# A minibinder against the strand and helix surface of the toxin RelE

The binder covers a surface of the addiction module toxin RelE, from the Patescibacteria group, where a strand runs through a short loop into a helix. Aromatic and aliphatic side chains form a hydrophobic patch there, bordered by lysines.

Target sequence, possibly one domain of the protein: MQYVFKGNSVKEFSKLHKKAQSQIKQKLDFYMSAQSPLDFAEHLTDFELGEYRFRIGDYRVAFDVENNTVKILKVGHRKDVYK

Starting minibinder, 71 residues: QEPEYTADMLSAVLNLLSTFGNGTVDKAALTEENKAIFKRMSREDLERLLEILKDEVEINIDVEKVIEALQ

Computed backbone of the complex, before any changes:
Amino acid sequence: MQYVFKGNSVKEFSKLHKKAQSQIKQKLDFYMSAQSPLDFAEHLTDFELGEYRFRIGDYRVAFDVENNTVKILKVGHRKDVYK
Amino acid sequence: QEPEYTADMLSAVLNLLSTFGNGTVDKAALTEENKAIFKRMSREDLERLLEILKDEVEINIDVEKVIEALQ
């Protein structure tokens, strides 16, 4: 399974410290290599941030799935998840 | 329609922007991996990403000149 950044997530990911970017990238790469990547995700019920969310340390990565691809919509620290 | 970027594309452009001292590309600071990433990107995708990220790092650059230097 593959993943891409779109929308506000582009700037949000880019604002993070390099260490946080690397941590998030490593975890996303690991999830995408798994047999069922969505087993690591929470299913979101209110759809304000997206259909699913990964929790990666103190960071939250919200996304939709389209054409068997994770489309990242929001990236933020758990304190900033509503931006 | 809306552009989509890989983590490698974002990292490559951020690395490029971090090497600017006077608004010009320092080609000697680019890795071969990042050069290959820039060559694989469409001009439109690279232009949009540079426009988005230059404001984030507060660098005033001529995006068209940067793209010409990379491709």

Binder Y5 pairs its backbone with that of target F5, while binder E4 forms salt bridges with target K6 and K71. From the binder's helix 1, A7 rests against target Y3 and K25, L10 against target F5 and F13, and L14 against target S14. From helix 3, I52 and E56 meet target K11 and K15, respectively.

Nothing is measured in the laboratory: structures and effects alike are computed predictions. Each variant changes the current lead, meaning the best binder so far, and is compared with it.

## Helix 3 and the N-terminal loop

L49M is expected to reduce affinity, so the starting design stays. In helix 3, L49 grazes target V10, whereas methionine makes no lasting contact. Binder E4 also loses its salt bridge to target K6, suggesting that the longer, more flexible side chain disturbs how the binder sits.

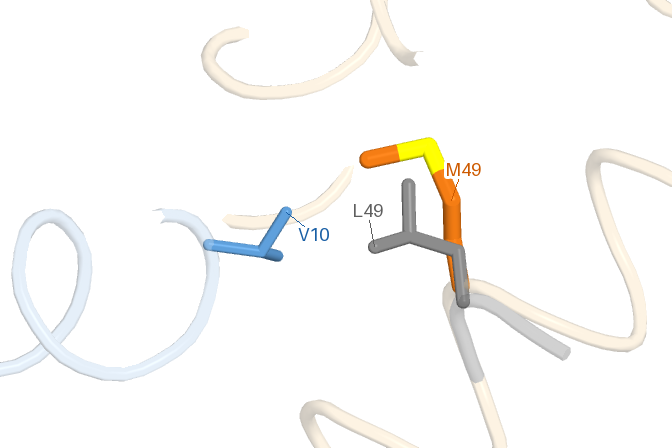
L49M beside target V10, with the old side chain in gray, the new one in orange and target residues in blue. The close-ups each come from a single predicted structure, whose polar contacts are dashed; a bond that most other predictions lack is treated as absent in the text.

Y5E with E56D is expected to reduce affinity sharply and is dropped. No reliable binding arrangement emerges. Glutamate can still pair through its backbone but lacks the ring that covers target V10, while aspartate shortens the side chain lying against target K15. Either could be responsible.

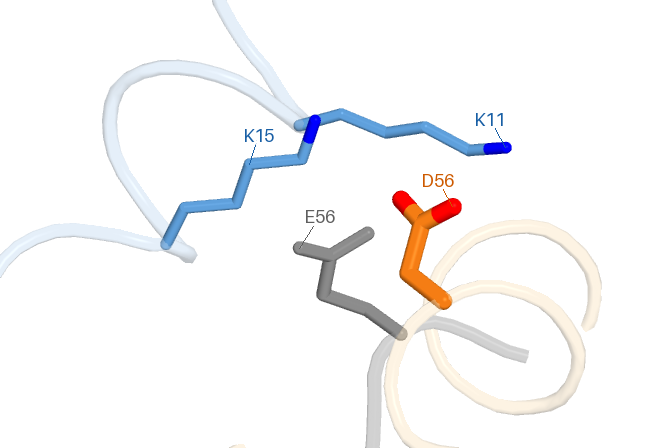
E56D near target K11 and K15, with the variant superimposed on the earlier design's pose.

Together, E2A, E4Q and E56K are expected to reduce affinity greatly, leaving the binder's placement uncertain and the lead unchanged. In the lead, E2 touches target K6 and hydrogen-bonds to the backbone of target G7, and E4 and E56 also meet lysines. Removing three acids and adding a base probably spoils the charge match.

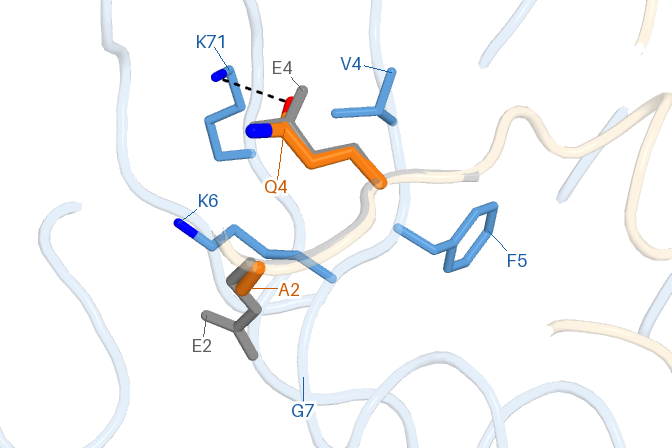
E4Q and E2A with target V4, F5, K6, G7 and K71.

The variant carrying E4L, L10M and I52L is expected to reduce affinity steeply and is discarded. It docks without confidence. Leucine cannot reproduce E4's salt bridges, a plausible cause, although the side chains facing target F5, F13 and K11 change shape at the same time.

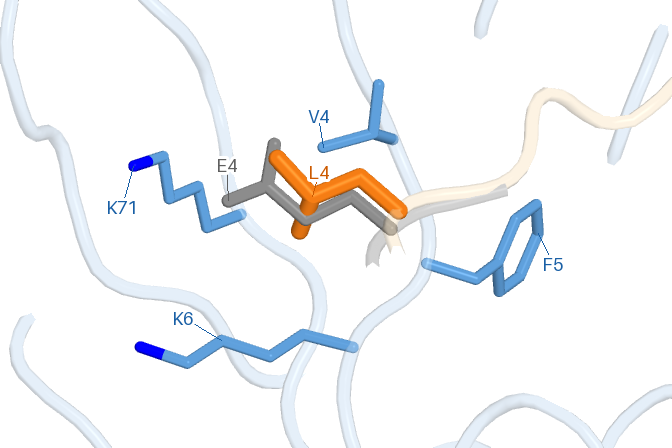
E4L with target V4, F5, K6 and K71.

## Helix 1 and the surroundings of the hydrophobic patch

M9Q with I67V is expected to enhance affinity, and this variant becomes the current lead. Neither position, in helices 1 and 4 respectively, holds a target contact before or after. Binder E56 gains a salt bridge with target K11, so the benefit may come indirectly, through how the helices settle.

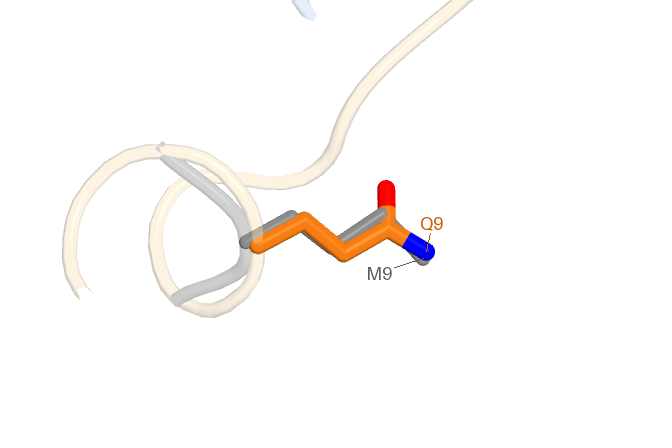
M9Q, with no target residue near enough to draw.

Combining Y5R, L14Y and L49E is expected to reduce affinity greatly, and the lead stands. The complex cannot be modelled reliably. Charges replace both side chains near the nonpolar target V10, and a bulky ring replaces the leucine against target S14, so buried charge and crowding are both possible explanations.

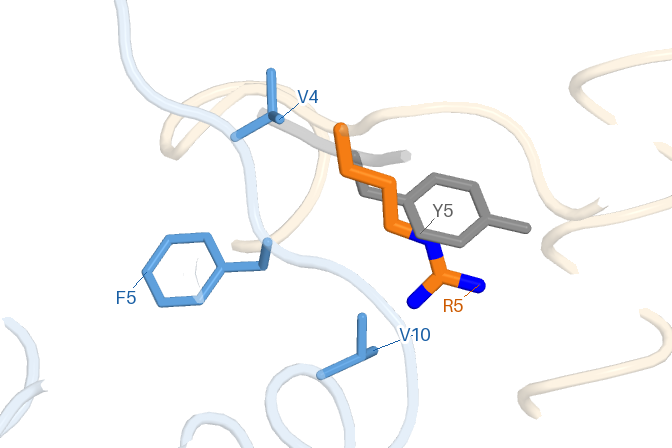
Y5R with target V4, F5 and V10.

Y5R, now with L49A and L53M, is expected to reduce affinity severely and is set aside, having no dependable docking position. Binder L49 and L53 only brush target V10, and L53 also target S14. All three variants replacing Y5 fare very poorly, which implicates its ring, though none isolates it.

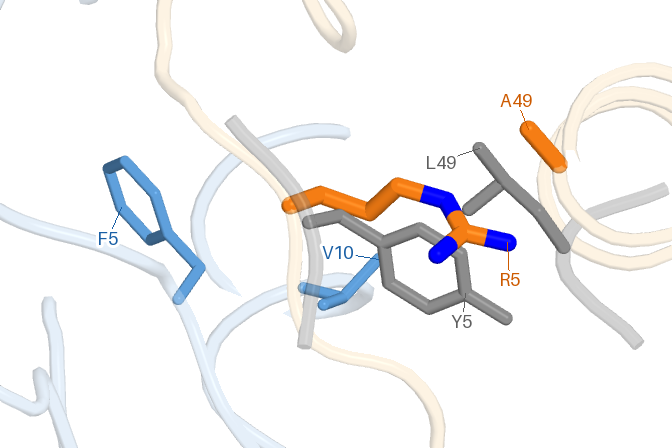
Y5R and L49A beside target F5 and V10.

S11I, E47R and V57L are expected to enhance affinity and are carried forward. Where serine has no stable contact, I11 reaches from helix 1 to target F13 and K25, plausibly extending the hydrophobic contact beside binder L10. Positions 47 and 57 in helix 3 stay off the target but may contribute indirectly. Binder E56 meanwhile loses its salt bridge to target K11.

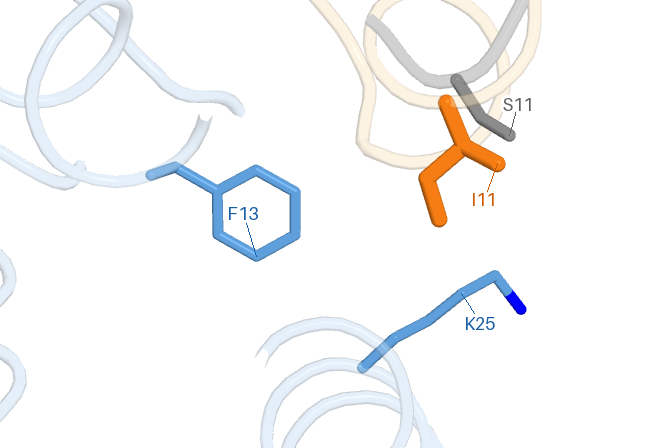
S11I with target F13 and K25.

With T24E, predicted affinity is about the same, and the change is not kept. This loop position engages the target with neither side chain, so the added acid has no steady lysine partner there.

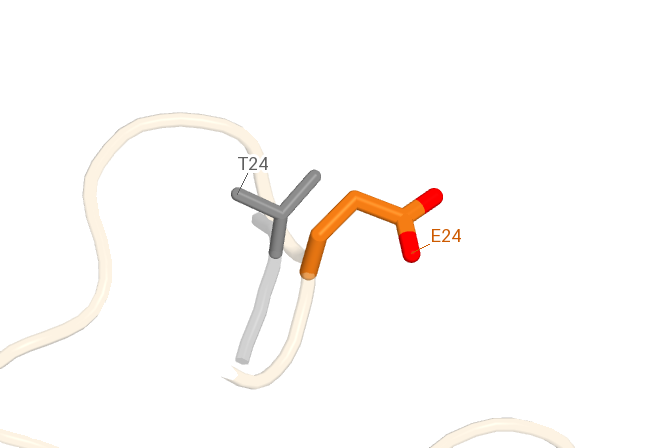
T24E, with no target residue within drawing range.

A7I, L49I and I52L are expected to leave affinity largely unchanged and are not adopted. I7 adds target F5 and F13 to alanine's contacts, I49 settles against target V10, and position 52 moves from target K11 to V10. Binder L53 also closes onto target S14. The patch evidently accommodates these aliphatic changes, but the contacts do not explain why more packing brings no gain.

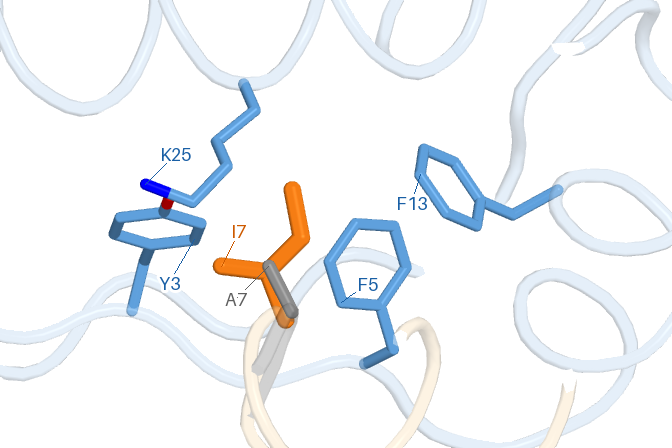
A7I among target Y3, F5, F13 and K25.

L10W with I11D is expected to reduce affinity drastically and is rejected. No credible complex is found. Both original side chains lie against target F13: tryptophan may be too large for that space, and aspartate would be costly to strip of water beside an aromatic ring, even with target K25 nearby.

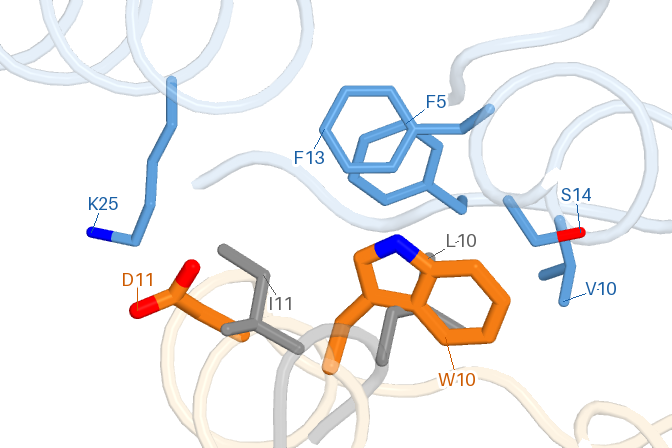
I11D and L10W with target F5, V10, F13, S14 and K25.

## The charged rim and its supporting scaffold

On its own, F38I is expected to enhance affinity, and it joins the current lead. Neither residue at this helix 2 position makes a persistent target contact, so the interface offers no explanation. The smaller, branched side chain may alter the binder's internal packing.

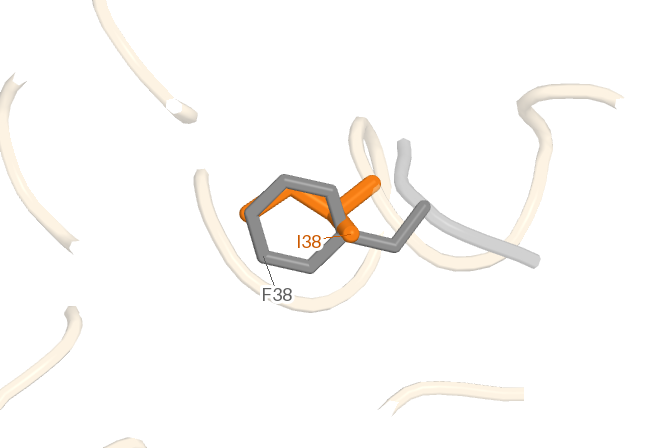
F38I, with no target residue close enough to show.

E4S, D8K and I11V together are expected to reduce affinity greatly and are dropped, with the binding arrangement unresolved. In the current lead, E4 forms a salt bridge with target K71, and D8 in helix 1 with target K25. Serine removes one charge and lysine reverses the other, while valine offers target F13 less surface. Lost charge complementarity is a likely contributor.

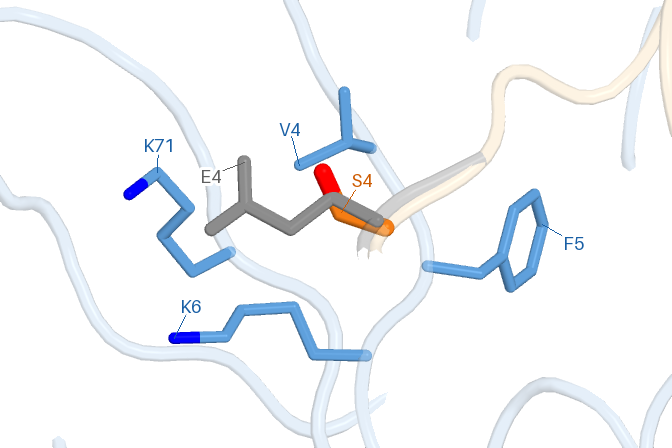
E4S with target V4, F5, K6 and K71.

A29K with T31S is expected to have little effect on affinity, so the lead is retained. Both loop positions remain clear of the target. Binder I11 loses contact with target K25, suggesting that this contact is dispensable.

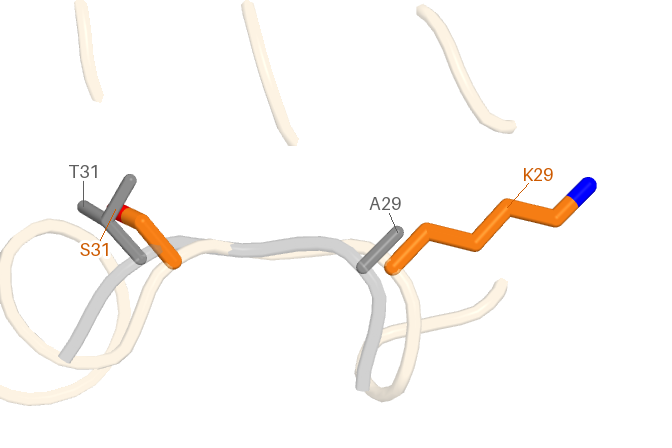
A29K and T31S, with no target residue near enough to appear.

For N34D with E68D, expected affinity is again about level, and neither change is kept. These positions in helices 2 and 4 have no regular target partner in either form. Extra negative charge away from the interface appears to offer little.

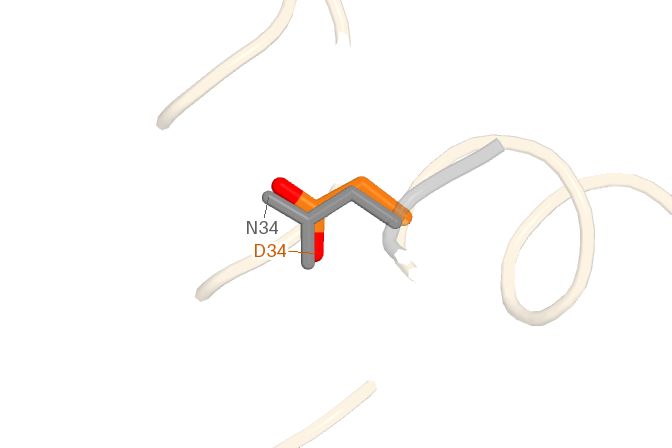
N34D, with no target residue in drawing range.

D8N, L53Q and E56D are expected to leave affinity much as it is, and the lead holds. N8 gives up the salt bridge to target K25, which binder I11 also stops touching. In exchange, Q53 turns a glancing contact with target S14 into packing and a hydrogen bond, and binder I52 gains target V10. The shorter D56 keeps the salt bridge that E56 now makes with target K15 but loses target K11. Gains and losses may cancel.

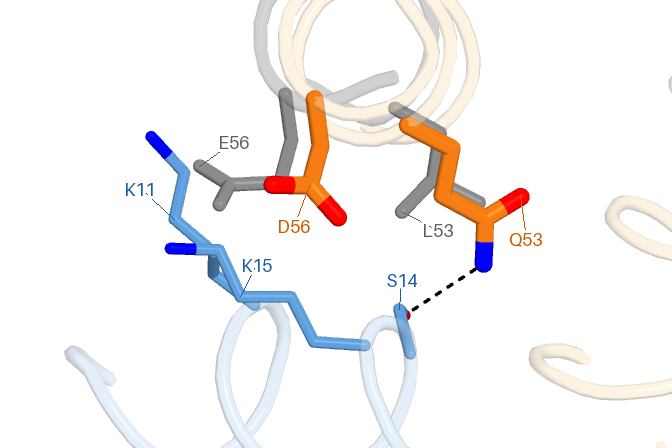
E56D and L53Q with target K11, S14 and K15.

F20V with V66T is expected to make no real difference to affinity and is left out. The positions, in a loop and helix 4, stay off the target. Elsewhere, binder A7 gains a backbone hydrogen bond to target Y3 and binder I11 reaches target Q21, without evident benefit.

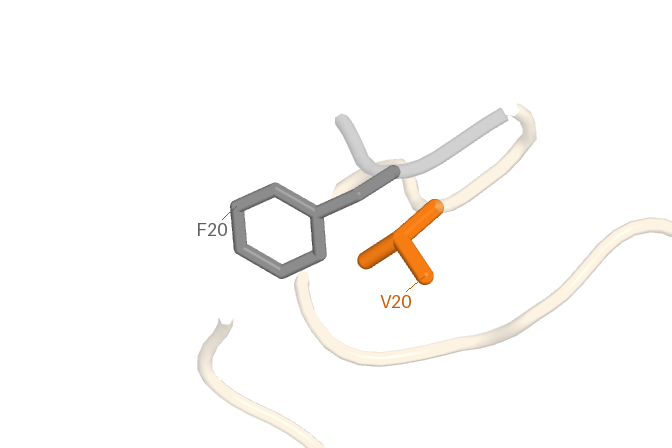
F20V, with no target residue close enough to draw.

T24E, D55K and L70I are expected to enhance affinity and are adopted. None of these positions, in a loop, helix 3 and helix 4, contacts the target steadily before or after. Binder I52 shifts from target K11 to V10, while binder I11 and E56 lose their packing against target K25 and K15, respectively. These contacts do not clearly explain the gain. T24E alone is neutral on an earlier lead, which points to the other changes or to the combination.

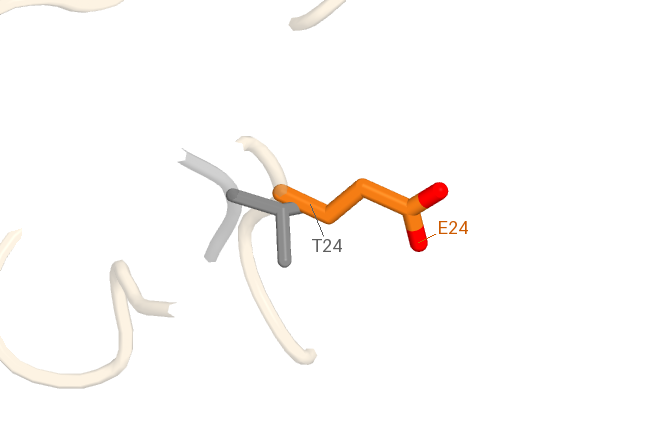
T24E in this variant, with no target residue near enough to show.

## What the RelE surface asks of a binder

The best design carries M9Q, S11I, T24E, F38I, E47R, D55K, V57L, I67V and L70I, which together are expected to enhance affinity greatly over the start.

Its sequence: QEPEYTADQLIAVLNLLSTFGNGEVDKAALTEENKAIIKRMSREDLRRLLEILKKELEINIDVEKVVEAIQ

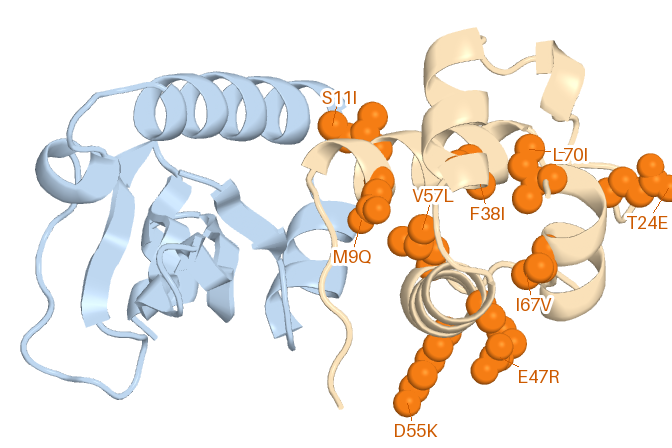
The final complex, with the target in pale blue, the binder in pale orange and side chains that differ from the start as orange spheres.

The predictions favor a binder that pairs with the target strand and covers the adjoining hydrophobic patch. Binder Y5 supplies the backbone pairing with target F5 and a ring against target V10. Aliphatic side chains of modest size suit binder positions 7, 10, 11, 14 and 52, with L10 and I11 meeting target F13.

At the rim, the predictions favor acids facing lysines, notably binder E4 beside target K6 and K71. Binder D8 and E56 also meet lysines, although asparagine and aspartate, respectively, are tolerated there alongside L53Q.

Changes to avoid are charge at binder position 5, loss of the acid at 4, lysine at 8 or 56, and tryptophan at 10 with aspartate at 11, all judged from combined changes. Methionine at 49 is disfavored on its own. Of the retained changes, only S11I touches the target steadily, so the scaffold behind the interface also appears to shape predicted affinity.